# Side-chain edits in a minibinder against a bacterial nuclear transport factor 2 family protein

The target was a bacterial protein of the nuclear transport factor 2 family, with the sequence: MSDKELINNCINTYYEGCIESDPNKIKEAFDENAMISGYLPDGLHEMNLDEFAGFVDAQKPSPKEKGDEEFLEVISCEVVGDTAIVQIREAYLGMIFVDSFSFLKKNDTWRIYTKLFHVET

The starting design was a minibinder of 64 residues, with the sequence: NPTPLEKRLYAKARSLIRKMKALEKKAPHVGGIDLPYVEFDHAMYQMRLNVTFKQIEEDRAANQ

Structure prediction before any mutation:
Amino acid sequence: MSDKELINNCINTYYEGCIESDPNKIKEAFDENAMISGYLPDGLHEMNLDEFAGFVDAQKPSPKEKGDEEFLEVISCEVVGDTAIVQIREAYLGMIFVDSFSFLKKNDTWRIYTKLFHVET
Amino acid sequence: NPTPLEKRLYAKARSLIRKMKALEKKAPHVGGIDLPYVEFDHAMYQMRLNVTFKQIEEDRAANQ
């Protein structure tokens, strides 16, 4: 399986975690030292993995249970050795996010190392 | 004497609480189309605070 295919599988696991409100899928998709950051109208939010997984877990009933719109598009994916930069657009919690990911490959496994999100208006 | 970790955790908690209280005062006065974004900000601060409290509890248990 190519690096891009493995990265795509990781992104799918991430998105499944979000729409199912499954913190275990979030922790599977992310590096243990990952940071998740972005601006919301009130200001910059910076989260570690526990905070982000906890936020996802708290969204009950899940987006899937509520029948929320599901949308996931990989805009770009650039792999350089054991690193990658990926941009996606996704629907989550009634909003559209454009996310910029950095990835690291460790022990033949690709995980998200940084997520920078932007709320598309 | 608080450790550097304790100082960071308490400072983070105070900041999150302050931001949440400000949003709670603002929410009754925002226009209807802006309210979901205020609520989303508040929910995000709340989850960050919940994790920060858990870390404080774990730190205190480790030092008891």

The site on the target combined a largely hydrophobic patch (L40, P41, M47, F55, L93, M95, F97 and V119) with the polar residues D42, H45, D50 and E51. The starting binder met it mainly through helix 2, from Y37 to V51, while helix 1 contributed K12 and L23. All structures and binding outcomes described here were predicted, and none was measured by experiment. Each candidate carried a single edit to the best design so far and was compared with that design.

1. The edit M to F at position 47 gave a candidate that was predicted to bind more weakly. The binder's methionine, in helix 2, had rested against G54 and F55 in a helix of the target. With phenylalanine, the binder could not be placed reliably, so no new contacts could be assigned. A rigid aromatic ring may have been too bulky this close to the target helix. The edit was dropped.

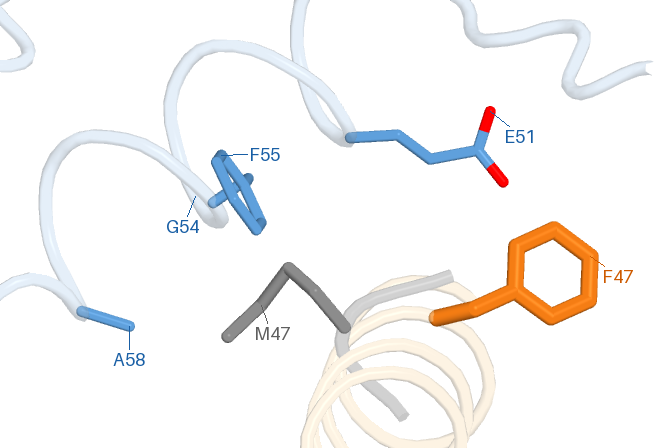
M to F at binder position 47, overlaid on the earlier pose, with the old side chain in gray, the new one in orange and target E51, G54, F55 and A58 in blue. The close-ups each come from a single predicted structure, whose polar contacts are dashed; the text follows the consensus of the predictions, so the two can differ.

2. With P to I at position 36, predicted binding was reduced. This helix 2 proline had only grazed target M95, and the isoleucine candidate had no dependable bound structure. So slight a contact did not explain the loss, although proline restricts the backbone and may have helped shape this part of the binder. Proline was retained.

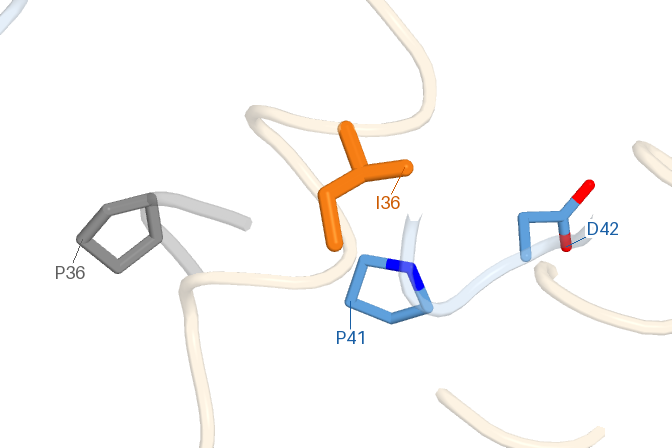
P to I at binder position 36, superimposed on the earlier pose near target P41 and D42.

3. Changing R to Y at position 48 made the design inferior by the score. The arginine had reached from helix 2 to form a hydrogen bond with target H45 and to lie along target M47 and E51. The placement of the new candidate was uncertain, possibly because a large, stiff ring was hard to accommodate against these residues. It was set aside.

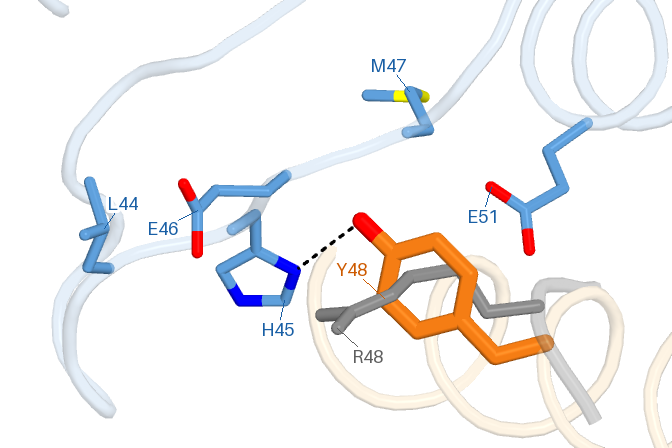
R to Y at binder position 48, with target L44, H45, E46, M47 and E51.

4. After the edit T to R at position 52, the modelled interface deteriorated. The threonine, in helix 2, had made no consistent contact with the target, and the arginine candidate did not settle into a clear binding mode. The contacts offered no explanation for this result, and threonine stayed.

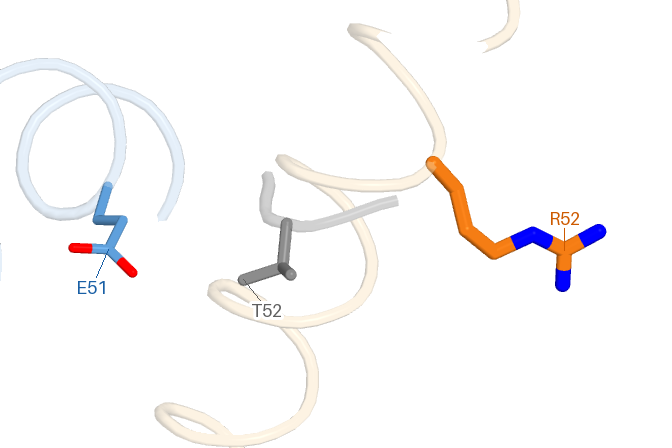
T to R at binder position 52, overlaid on the earlier pose beside target E51.

5. The candidate with Y to R at position 45 was predicted to bind more weakly and was not kept. The helix 2 tyrosine had formed a hydrogen bond with target D42 and leaned against both D42 and H45. Arginine can in principle pair with an aspartate, but no trustworthy complex emerged to support such a pair. The loss of the ring's packing may have outweighed any attraction between the charges.

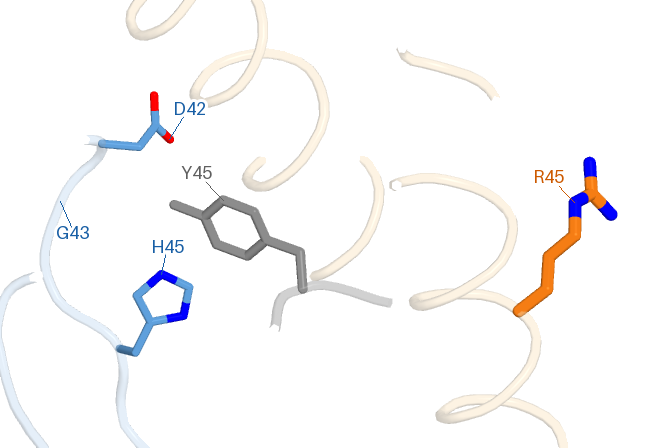
Y to R at binder position 45, placed on the earlier pose with target D42, G43 and H45.

6. The edit Y to H at position 45 reduced predicted binding, and the position of the binder on the target became uncertain. Histidine retained a ring and the ability to form hydrogen bonds, but it is shorter than tyrosine. It may have been unable to reach target D42 while also lying against target H45. Tyrosine remained in place.

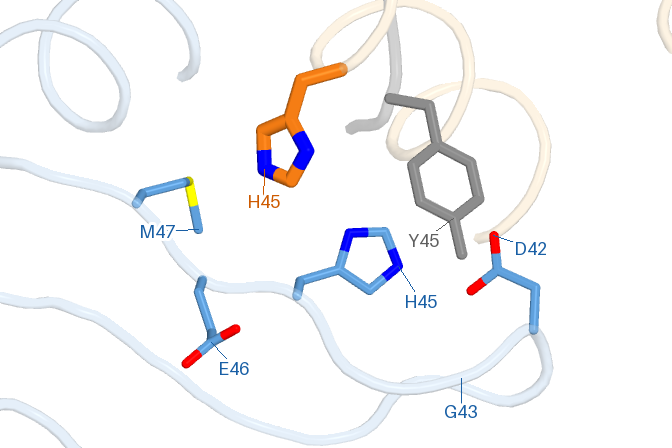
Y to H at binder position 45, with target D42, G43, H45, E46 and M47.

7. When F was changed to D at position 40, the modelled interface deteriorated. The phenylalanine had projected from helix 2 into a hydrophobic cluster formed by target L40, F55, L93, M95 and F97. No convincing complex was obtained with aspartate. Burying a carboxylate costs it its surrounding water, and these nonpolar side chains offer nothing in exchange, which probably compounded the loss of the ring. The edit was discarded.

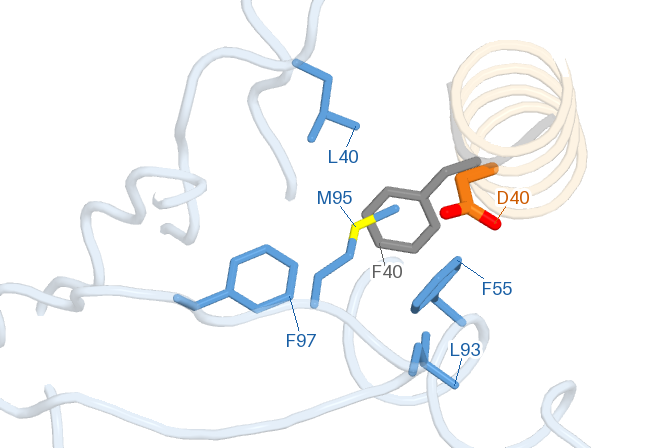
F to D at binder position 40, overlaid on the earlier pose among target L40, F55, L93, M95 and F97.

8. With M to L at position 47, predicted binding was reduced, so the edit was not adopted. Methionine had lain against target G54 and F55, whereas the leucine candidate could not be positioned with any certainty. The two side chains are similar in size and both hydrophobic, which pointed to shape as the difficulty. Branched leucine, like phenylalanine, may have crowded a surface that flexible methionine could bend away from.

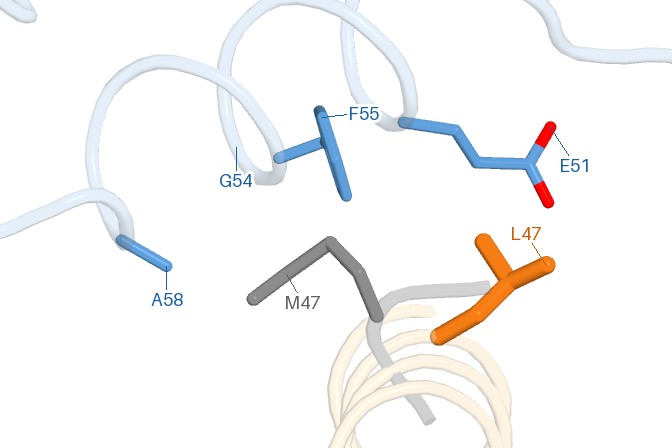
M to L at binder position 47, superimposed on the earlier pose with target E51, G54, F55 and A58.

9. The candidate carrying Y to N at position 45 was inferior by the score. Asparagine offered a polar group without tyrosine's ring or length, and no reliable contacts could be read from the model. Taken together, the arginine, histidine and asparagine results suggested that hydrogen-bonding capacity alone was insufficient beside target D42 and H45. Tyrosine was again retained.

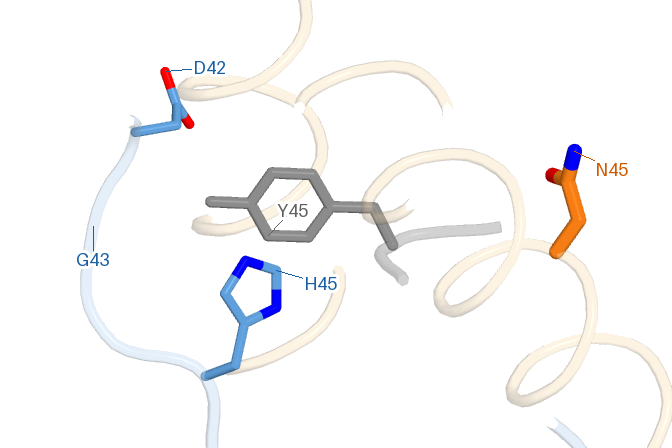
Y to N at binder position 45, placed on the earlier pose with target D42, G43 and H45.

10. Changing K to Y at position 12 gave a design predicted to bind more weakly. The lysine had extended from helix 1 to form a salt bridge with target E51. An uncharged tyrosine could not reproduce that pairing, a plausible reason why the candidate lacked a well-defined bound arrangement. The starting design was still the best design so far.

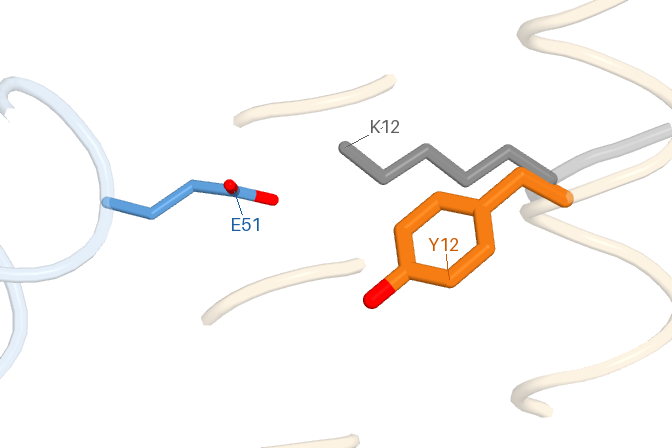
K to Y at binder position 12, overlaid on the earlier pose beside target E51.

11. The candidate with D to S at position 41 was predicted to bind far more tightly. The helix 2 aspartate had pressed against target L40 and D42, with hydrogen bonds to the backbone of D42 and to H45. Serine formed hydrogen bonds with the same two residues, D42 and H45, without placing a negative charge beside the target's aspartate. Relief of that repulsion was the likeliest reason for the gain. Nearby contacts also adjusted: binder M44 reached target F117, binder R48 exchanged its hydrogen bond to target H45 for one to the backbone of target E46, and binder Y45 no longer leaned on target D42. This candidate became the best design so far.

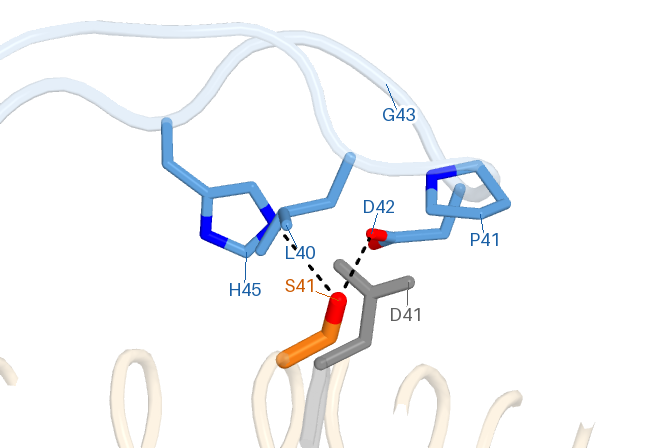
D to S at binder position 41, with target L40, P41, D42, G43 and H45.

12. After the edit R to A at position 48, the modelled interface improved. In the S41 design, the arginine had formed a hydrogen bond with the backbone of target E46 and stretched along target E46, M47 and E51. Alanine touched only E51, so the contacts alone did not account for the gain. Holding a long, charged side chain in place may have cost more than its contacts returned, and alanine is also favorable in helices. A preference for little bulk here would fit the earlier tyrosine result as well. A48 was carried forward with S41.

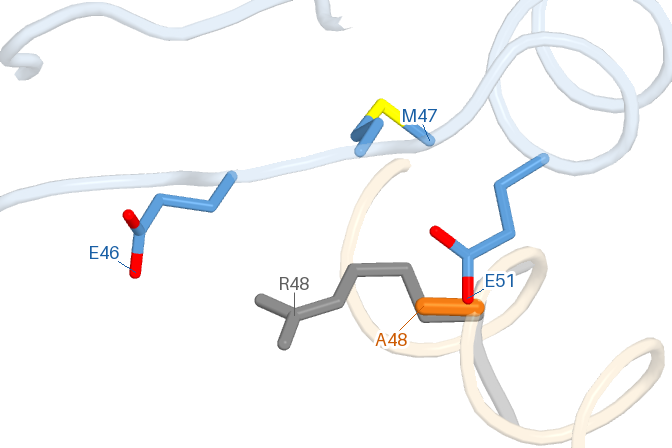
R to A at binder position 48, with target E46, M47 and E51.

13. With M to A at position 47, predicted binding was improved. The binder's methionine had by now been touching target E51, G54 and F55, and alanine kept only the contact with F55. Phenylalanine and leucine had both fared worse than methionine, albeit in the starting design. The series suggested that space was limited where the two helices met, and that a methyl group let them sit together more easily. A47 joined S41 and A48 in the best design so far.

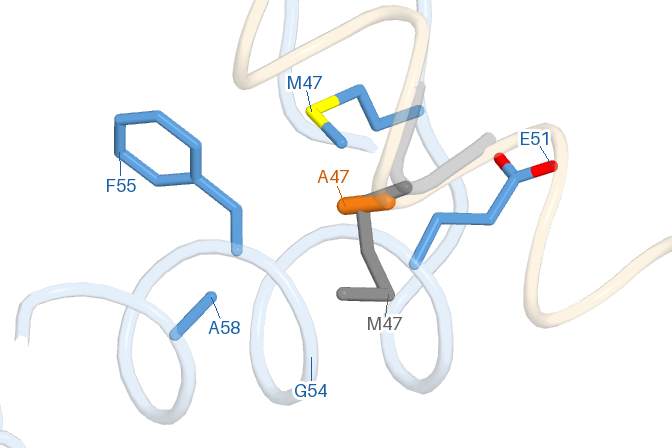
M to A at binder position 47, with target M47, E51, G54, F55 and A58.

14. The edit P to I at position 36, now made alongside S41, A47 and A48, left the candidate far inferior by the score. As before, proline had made only a glancing contact with target M95, and the isoleucine version could not be placed dependably. A loss in both backgrounds was consistent with a structural role for the proline, though the contacts could not establish one. Proline was kept.

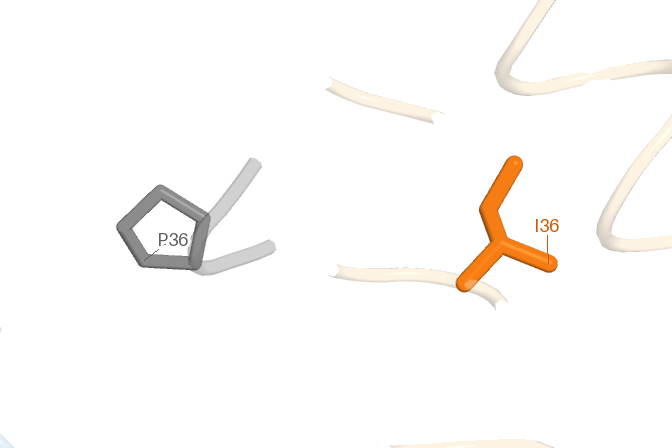
P to I at binder position 36, superimposed on the earlier pose, with no target residue near enough to be drawn.

15. Changing Y to D at position 37 made the modelled interface deteriorate sharply. The helix 2 tyrosine had covered target P41, M95, V119 and T121. Aspartate retained only the contact with P41, and the binder shifted on the target. A short, charged side chain was presumably a poor substitute for a broad ring on this mostly nonpolar surface. The edit was dropped.

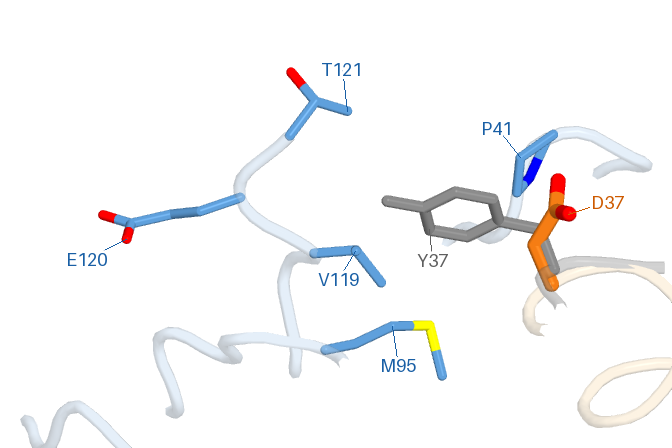
Y to D at binder position 37, with target P41, M95, V119, E120 and T121.

16. The candidate with K to E at position 12 was predicted to bind far more weakly. Lysine had maintained its salt bridge with target E51, whereas the glutamate candidate had no clear binding mode. Reversing the charge probably turned an attraction into a repulsion. Together with the tyrosine result, this argued for a positive charge at this point in helix 1, and lysine stayed.

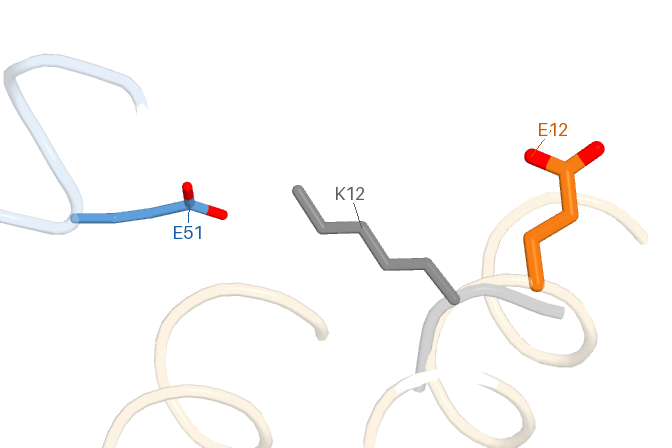
K to E at binder position 12, overlaid on the earlier pose beside target E51.

The best design overall was candidate 13, which combined D to S at position 41, M to A at position 47 and R to A at position 48. Its interface was modelled with confidence, and it was predicted to bind far more tightly than the starting design. Its sequence was: NPTPLEKRLYAKARSLIRKMKALEKKAPHVGGIDLPYVEFSHAMYQAALNVTFKQIEEDRAANQ

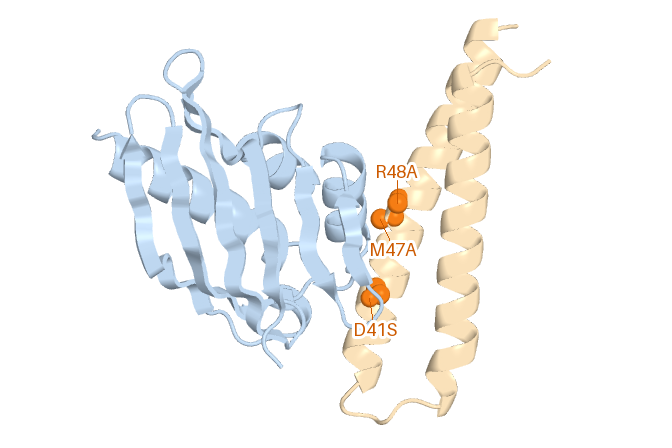
The whole final complex, with the target in pale blue, the binder in pale orange and the edited side chains S41, A47 and A48 as orange spheres.

For this target, the predictions favored a helix presenting aromatic side chains to the hydrophobic patch, with binder F40 among target L40, F55, Y92, L93, M95 and F97, and binder Y37 across target P41, M95, V119 and T121. Beside target D42 and H45, they favored a small, neutral hydrogen-bonding residue at position 41 and tyrosine at position 45. Alanine was preferred at positions 47 and 48, facing target F55 and E51, as were lysine at position 12, paired with E51, and proline at position 36. Binder L23, A43, M44 and V51 also lined the interface but were not varied. The predictions disfavored acidic residues at positions 12, 37, 40 and 41, bulky side chains at positions 47 and 48, and arginine at position 52.